Stepwise mutation of a nanobody against a core-binding domain protein

The target was the core-binding (CB) domain-containing protein from a Calditrichota bacterium.

Target sequence: MNSYELINSYLDYLYHHQYPSQIIERRELTFNRFLKTYGELNHANIIDFMAANDFLRRRTYNLLKIDLICLLSFLRHHMLIDDSLFRQIDKEIDGF

Starting nanobody, numbered sequentially: QVQLQESGGGVVGPGGSLRLACAFSGRSASEFAAAWFRQTPGEERDFVAAISRSGRATSYGDFVEGRFTITRDNAKNTVNLQMNFLKPEDTADYYCAAKRRTPDGSVEEYWGQGTQVTVSS

Folding the sequences together gives this model.
């Protein structure tokens, strides 16, 4: 699956499990912006994206971090990304 | 070990333009995500703009309203802020910041001394 398909799979999951619309809308905006900028959901691109946003206010940055980890956790749970990729990113982002 | 020097500040009329530059020395700018902040006396620094190490991701403070553009030129070892349609409210000291997280989770953070921008009629 390409990175667009991975992200749409996650957003469809949120919709079908009746997550609050404001969470879905925030995550959709964030991940569509990511794909427009980078094209691929991989380790280097994720870290580059987070580093640029590390200058934002702490609350805004923490929401972004939460949204990203939730996406990656979903993808790992459905075996769509490697466990090692998830653990590496989770450790690096947690240090932010 | 890395030093940041801002330049390009000055006095301009409303609606004018300025281009700020942040020169890195000691280490390559490509090692760092970079940002611009601004400050008026007695207030906290406000976030203006940030750019990723690769230059591909940018973010802006709400007050920018599409008027400013952050770029990097790794060949010249600089990070720049193009400011257009300047307003009196943009009058401030502008500071360059650079940030890098090491693999062990520690943070390197550096600041320049600032450059004054004054927008007056």

All structures and mutation effects were inferred from computational predictions of the complex, and none was measured.

Step 1 changed the binder from F to Y at position 32 and A to V at position 33, both in CDR1. F32 had no consistent partner, while A33 rested against target A51. The variant scored below its parent, the starting design. It could not be placed reliably on the target, so its contacts offered no explanation.

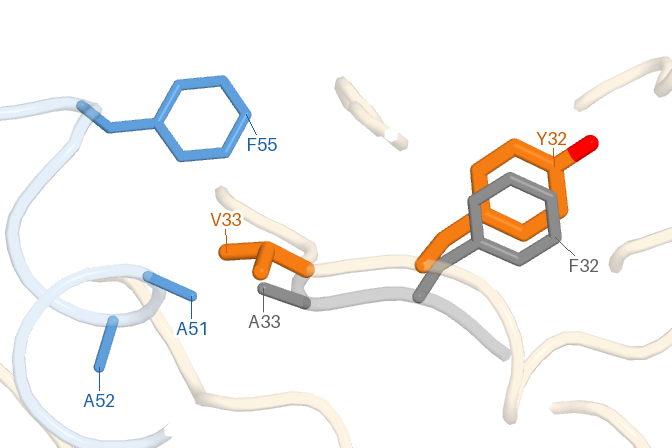
A to V at position 33 and F to Y at position 32, with old side chains gray, new ones orange, and target A51, A52 and F55 blue. Only one of the repeated predictions is pictured each time, with dashes for its possible hydrogen bonds; the text counts only contacts that most of the models share.

Step 2 combined A to I at position 33, beside target A51, with R to L at position 56 in CDR2, where arginine lay against target Y38 and hydrogen-bonded to its backbone. The pair was computed to be unfavorable. No dependable binding mode emerged, though isoleucine may have crowded target A51.

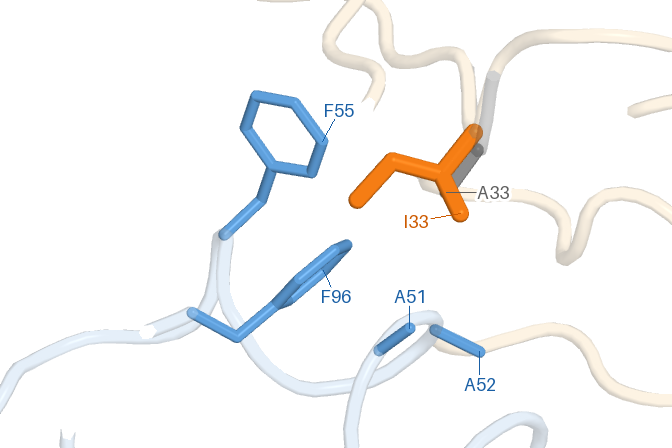
A to I at position 33, with target A51, A52, F55 and F96.

Step 3 introduced A to V at position 33, S to R at position 54 and A to L at position 98. A33 met target A51, S54 hydrogen-bonded to target D48 through backbone and side chain, and A98 in CDR3 grazed target F55. A large predicted loss followed. The placement was uncertain, and no single mutation could be blamed.

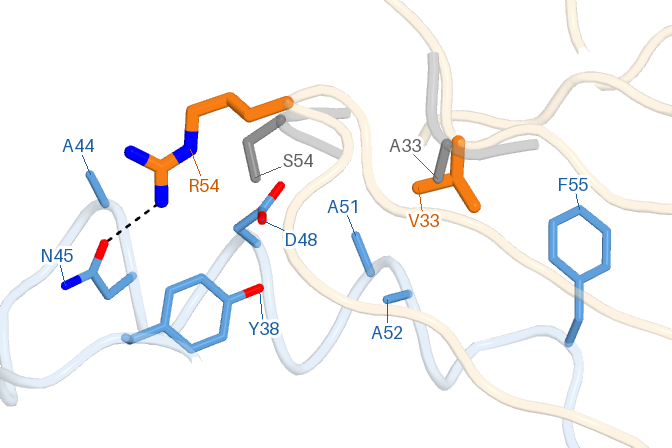
S to R at position 54 and A to V at position 33, with target N45, D48 and A51.

Step 4 made A to V at position 33, S to R at position 54 and R to L at position 56, whose original residues contacted target A51, D48 and Y38, respectively. This design was predicted to bind worse. Its contacts were unresolved, but enlarging position 33 was again a possible cause.

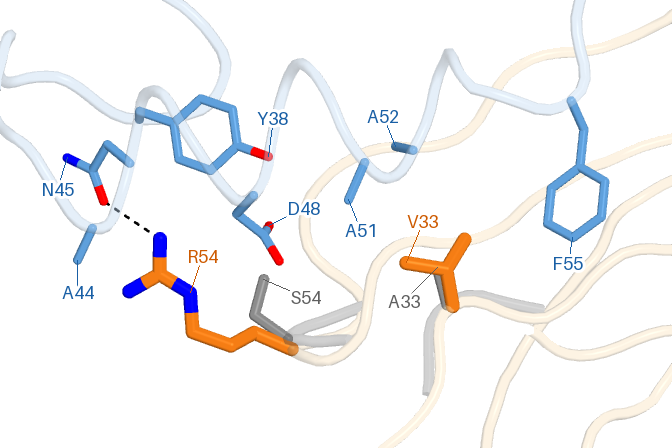
S to R at position 54 and A to V at position 33, with target Y38, D48 and A51.

Step 5 paired I to H at position 51 with A to G at position 98. The old residues only brushed target A52 and F55, respectively. The variant scored far below the parent and had no reliable placement. Such marginal contacts hardly explained the loss, which may have reflected disturbed packing within the nanobody.

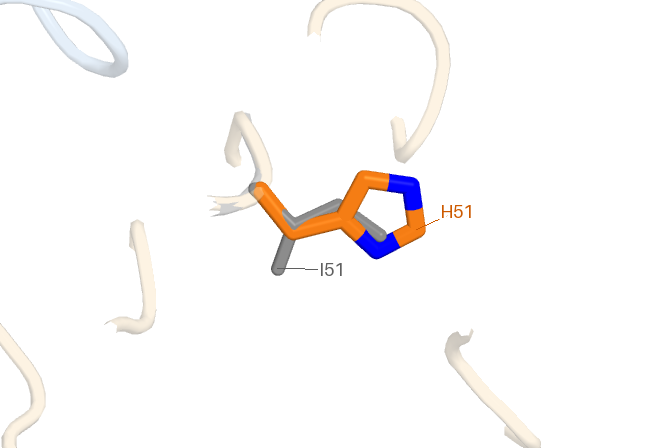
I to H at position 51, with no target residue close enough to be drawn.

Step 6 comprised F to Y at position 32, R to N at position 53 and A to L at position 98. F32 lacked a stable contact, the R53 backbone hydrogen-bonded to target D48, and A98 skimmed target F55. The result was a predicted gain, and all three mutations entered the new parent. Binder N53 kept the backbone bond, Y32 found no regular partner, and L98 still only skimmed target F55, so the contacts did not account for the improvement.

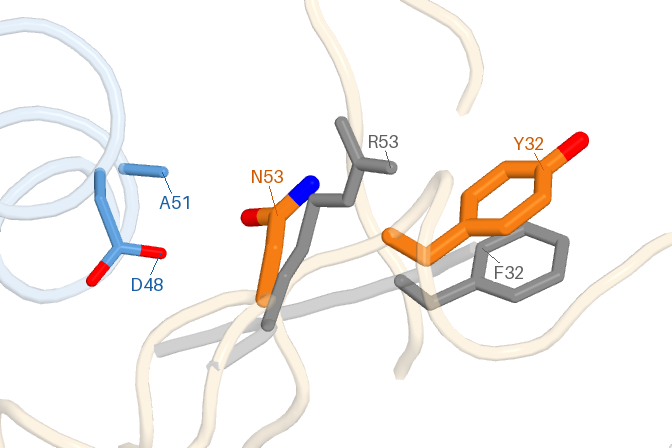
R to N at position 53 and F to Y at position 32, with target D48 and A51.

Step 7 introduced A to T at position 35, S to F at position 52 and P to S at position 103. A35 sat against target F55, S52 hydrogen-bonded to target D48 and abutted target A52, and P103 grazed target K91. The variant was a far poorer predicted binder, with no trustworthy pose. Phenylalanine removed a hydrogen-bonding hydroxyl and may have been too large, although its effect was not isolated.

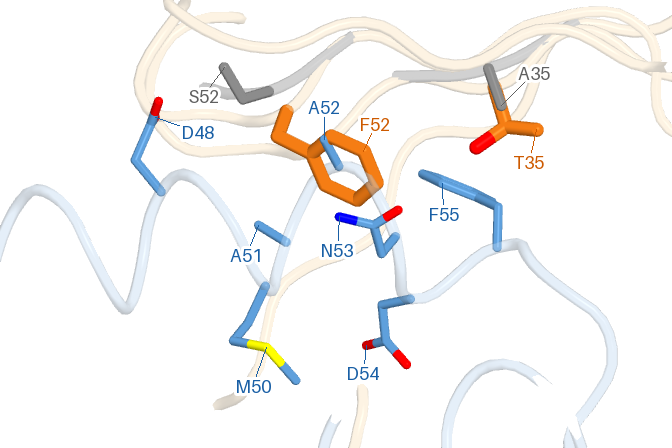
S to F at position 52 and A to T at position 35, overlaid on the parent's pose, with target D48, A52 and F55.

Step 8 made A to V at position 33, R to P at position 56 and A to V at position 57. A33 touched target A51, R56 and A57 lay against target Y38, and R56 also hydrogen-bonded to the backbone of target T37 and Y38. The set was computed to be strongly unfavorable. New contacts could not be assigned, but proline may have distorted CDR2, or the valines may have fitted poorly.

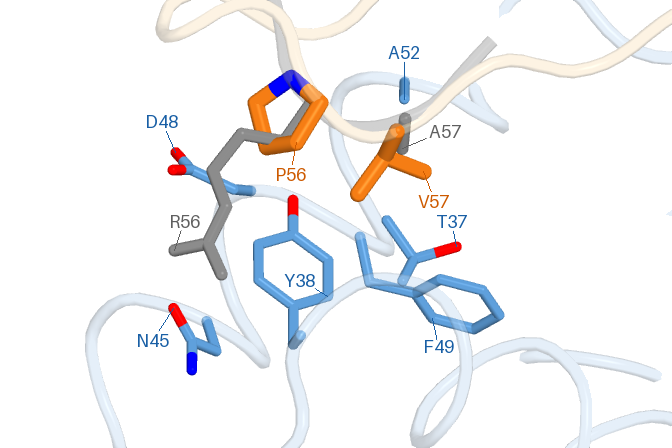
A to V at position 57 and R to P at position 56, with target T37, Y38 and F49.

Step 9 combined A to D at position 34, which scarcely reached target F55, with S to R at position 54, a hydrogen-bond partner of target D48. The design scored below the parent. R54 nevertheless kept the backbone bond, formed a salt bridge with target D48 and hydrogen-bonded to target N45, while binder A33 and A57 gained packing against target F55 and F49, respectively. D34 remained peripheral, and its charge, possibly buried within the nanobody, may have outweighed these additions.

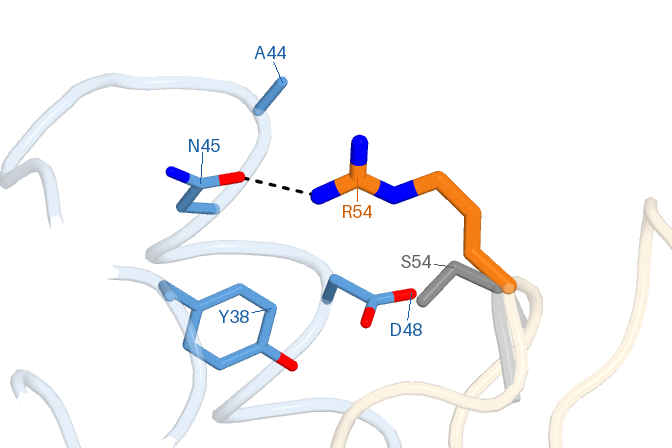
S to R at position 54, with target Y38, A44, N45 and D48.

Step 10 changed S to R at position 52 and N to S at position 53. Both old residues hydrogen-bonded to target D48, and S52 also adjoined target A52. The variant was predicted to bind much worse and could not be positioned with confidence. As with phenylalanine, position 52 plausibly lacked room, even for a charge complementary to the aspartate.

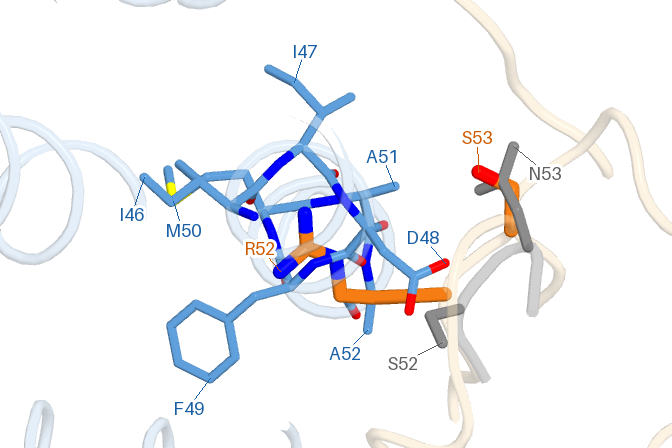
S to R at position 52 and N to S at position 53, overlaid on the parent's pose, with target D48, A51 and A52.

Step 11 paired S to L at position 59 with K to M at position 99. S59 lightly touched target A52, N53 and L56. K99 lay along target D54 and F55, making a salt bridge and a hydrogen bond with D54 near the like-charged target R58. The predicted loss was large, and no reliable pose remained. Methionine cannot form that salt bridge, which was a plausible cause.

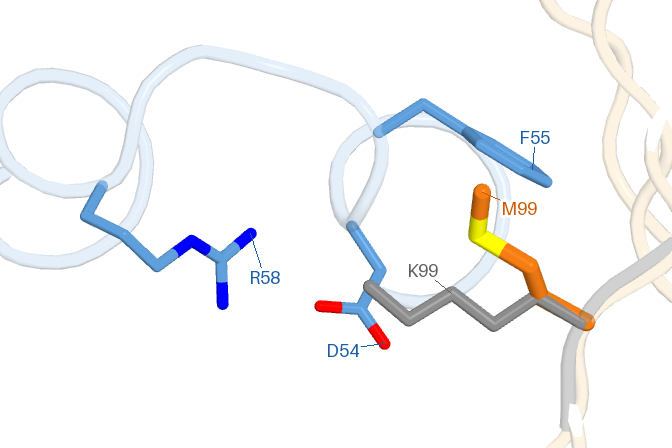
K to M at position 99, overlaid on the parent's pose, with target D54, F55 and R58.

Step 12 introduced S to P at position 28 and R to L at position 56. S28 had no persistent contact, whereas R56 leaned on target Y38 and bonded to the backbone of target T37 and Y38. This design was a better predicted binder and became the parent. Binder L56 retained the packing without the hydrogen bonds, suggesting that they were dispensable. P28 gained no consistent contact but may have stiffened CDR1.

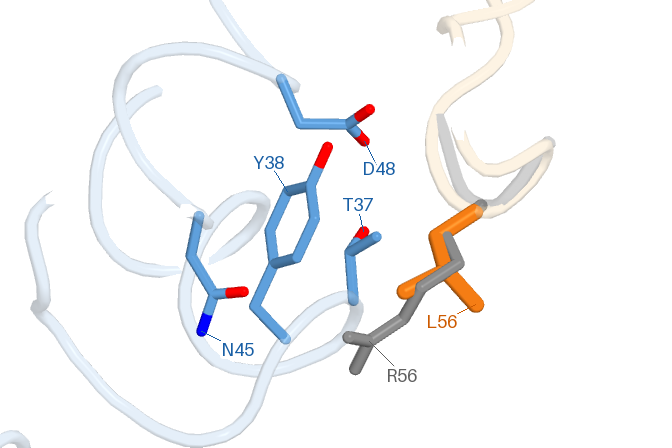
R to L at position 56, with target T37, Y38, N45 and D48.

Step 13 made S to G at position 52, N to K at position 53 and S to R at position 54, replacing three hydrogen-bond partners of target D48. The combination was computed to be unfavorable. G52 and K53 made only glancing contacts, although R54 formed a salt bridge with target D48 and bonded to target N45, and binder A97 met target F55. The loop's original hydrogen bonds were probably worth more than their replacements.

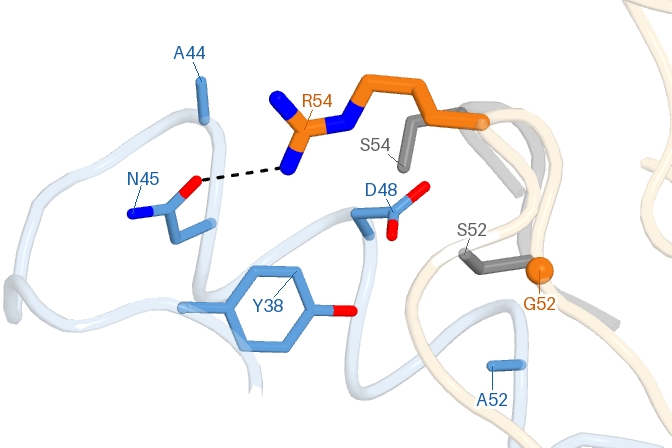
S to R at position 54 and S to G at position 52, with target N45, D48 and A52.

Step 14 applied only N to K at position 53 and S to R at position 54, where both old residues bonded to target D48. It scored far below the parent. K53 kept its backbone bond, while R54 traded serine's hydrogen bonds for the salt bridge and a bond to target N45, perhaps a poor exchange. The contacts did not explain why the loss was greater with S52 retained.

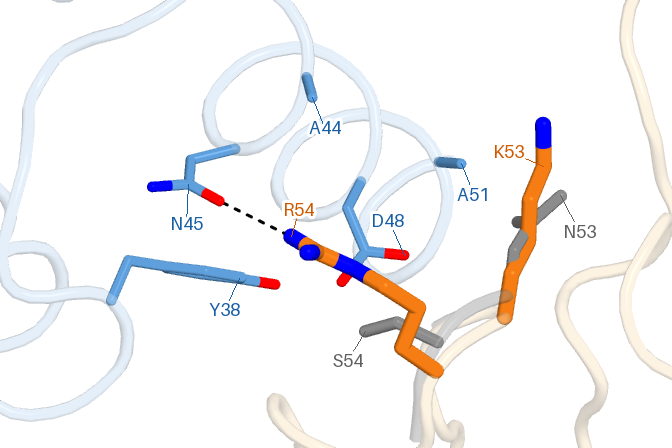
S to R at position 54 and N to K at position 53, with target N45, D48 and A51.

Step 15 comprised E to I at position 31, A to V at position 33 and S to R at position 54. E31 had no regular partner, A33 now contacted target A51 and F55, and S54 bonded to target D48. Predicted binding was much worse. The pose was indeterminate, but the mutations at positions 33 and 54 were suspects, having both accompanied earlier losses.

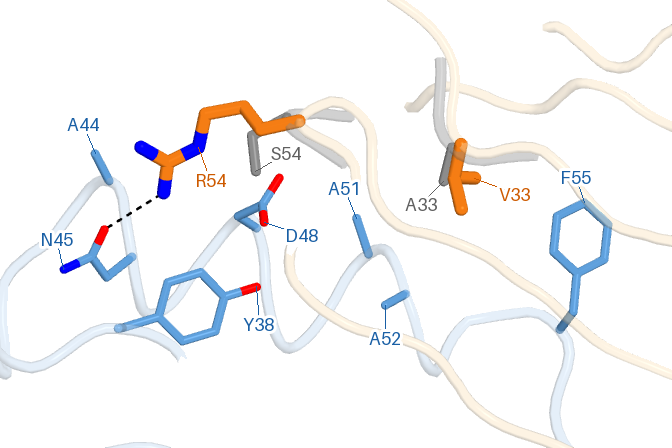
S to R at position 54 and A to V at position 33, with target D48, A51 and F55.

Step 16 combined L to A at position 56, which rested on target Y38, with S to L at position 59, which just reached target A52. The variant scored above the parent and was kept. A56 still met target Y38, and L59 packed against target A52, N53 and L56, although binder S52 lost its packing with target A52. The added nonpolar contact probably helped, which also pointed to the loss of K99 as the liability in step 11.

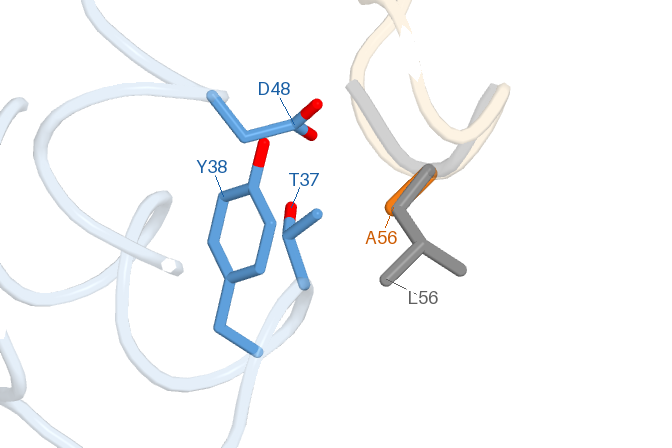
L to A at position 56, with target T37, Y38 and D48.

The step 16 design was the best overall and was predicted to bind far better than the start, with a confidently modelled interface. It carried P28, Y32, N53, A56, L59 and L98.

Final sequence: QVQLQESGGGVVGPGGSLRLACAFSGRPASEYAAAWFRQTPGEERDFVAAISNSGAATLYGDFVEGRFTITRDNAKNTVNLQMNFLKPEDTADYYCALKRRTPDGSVEEYWGQGTQVTVSS

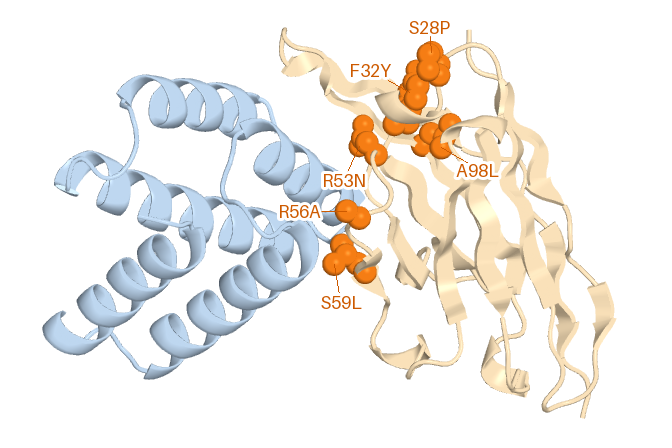
The final complex, with the target pale blue, the binder pale orange and side chains differing from the start as orange spheres.

Overall, the predictions favored a binder that surrounded target F55 with small A35 and A50 and aromatic framework residues F37 and F47, and kept alanine at position 33 against target A51. They favored serines at positions 52 and 54 to hydrogen-bond with target D48, aided by the backbone at position 53, and positively charged K99 and R101 to pair with target D54. Alanines at positions 56 and 57 sufficed against target Y38, and leucine at position 59 extended the nonpolar contact. The changes to avoid, each disfavored only in combination with others, were enlarging position 33, replacing S52, placing arginine at position 54 and removing the charge at position 99.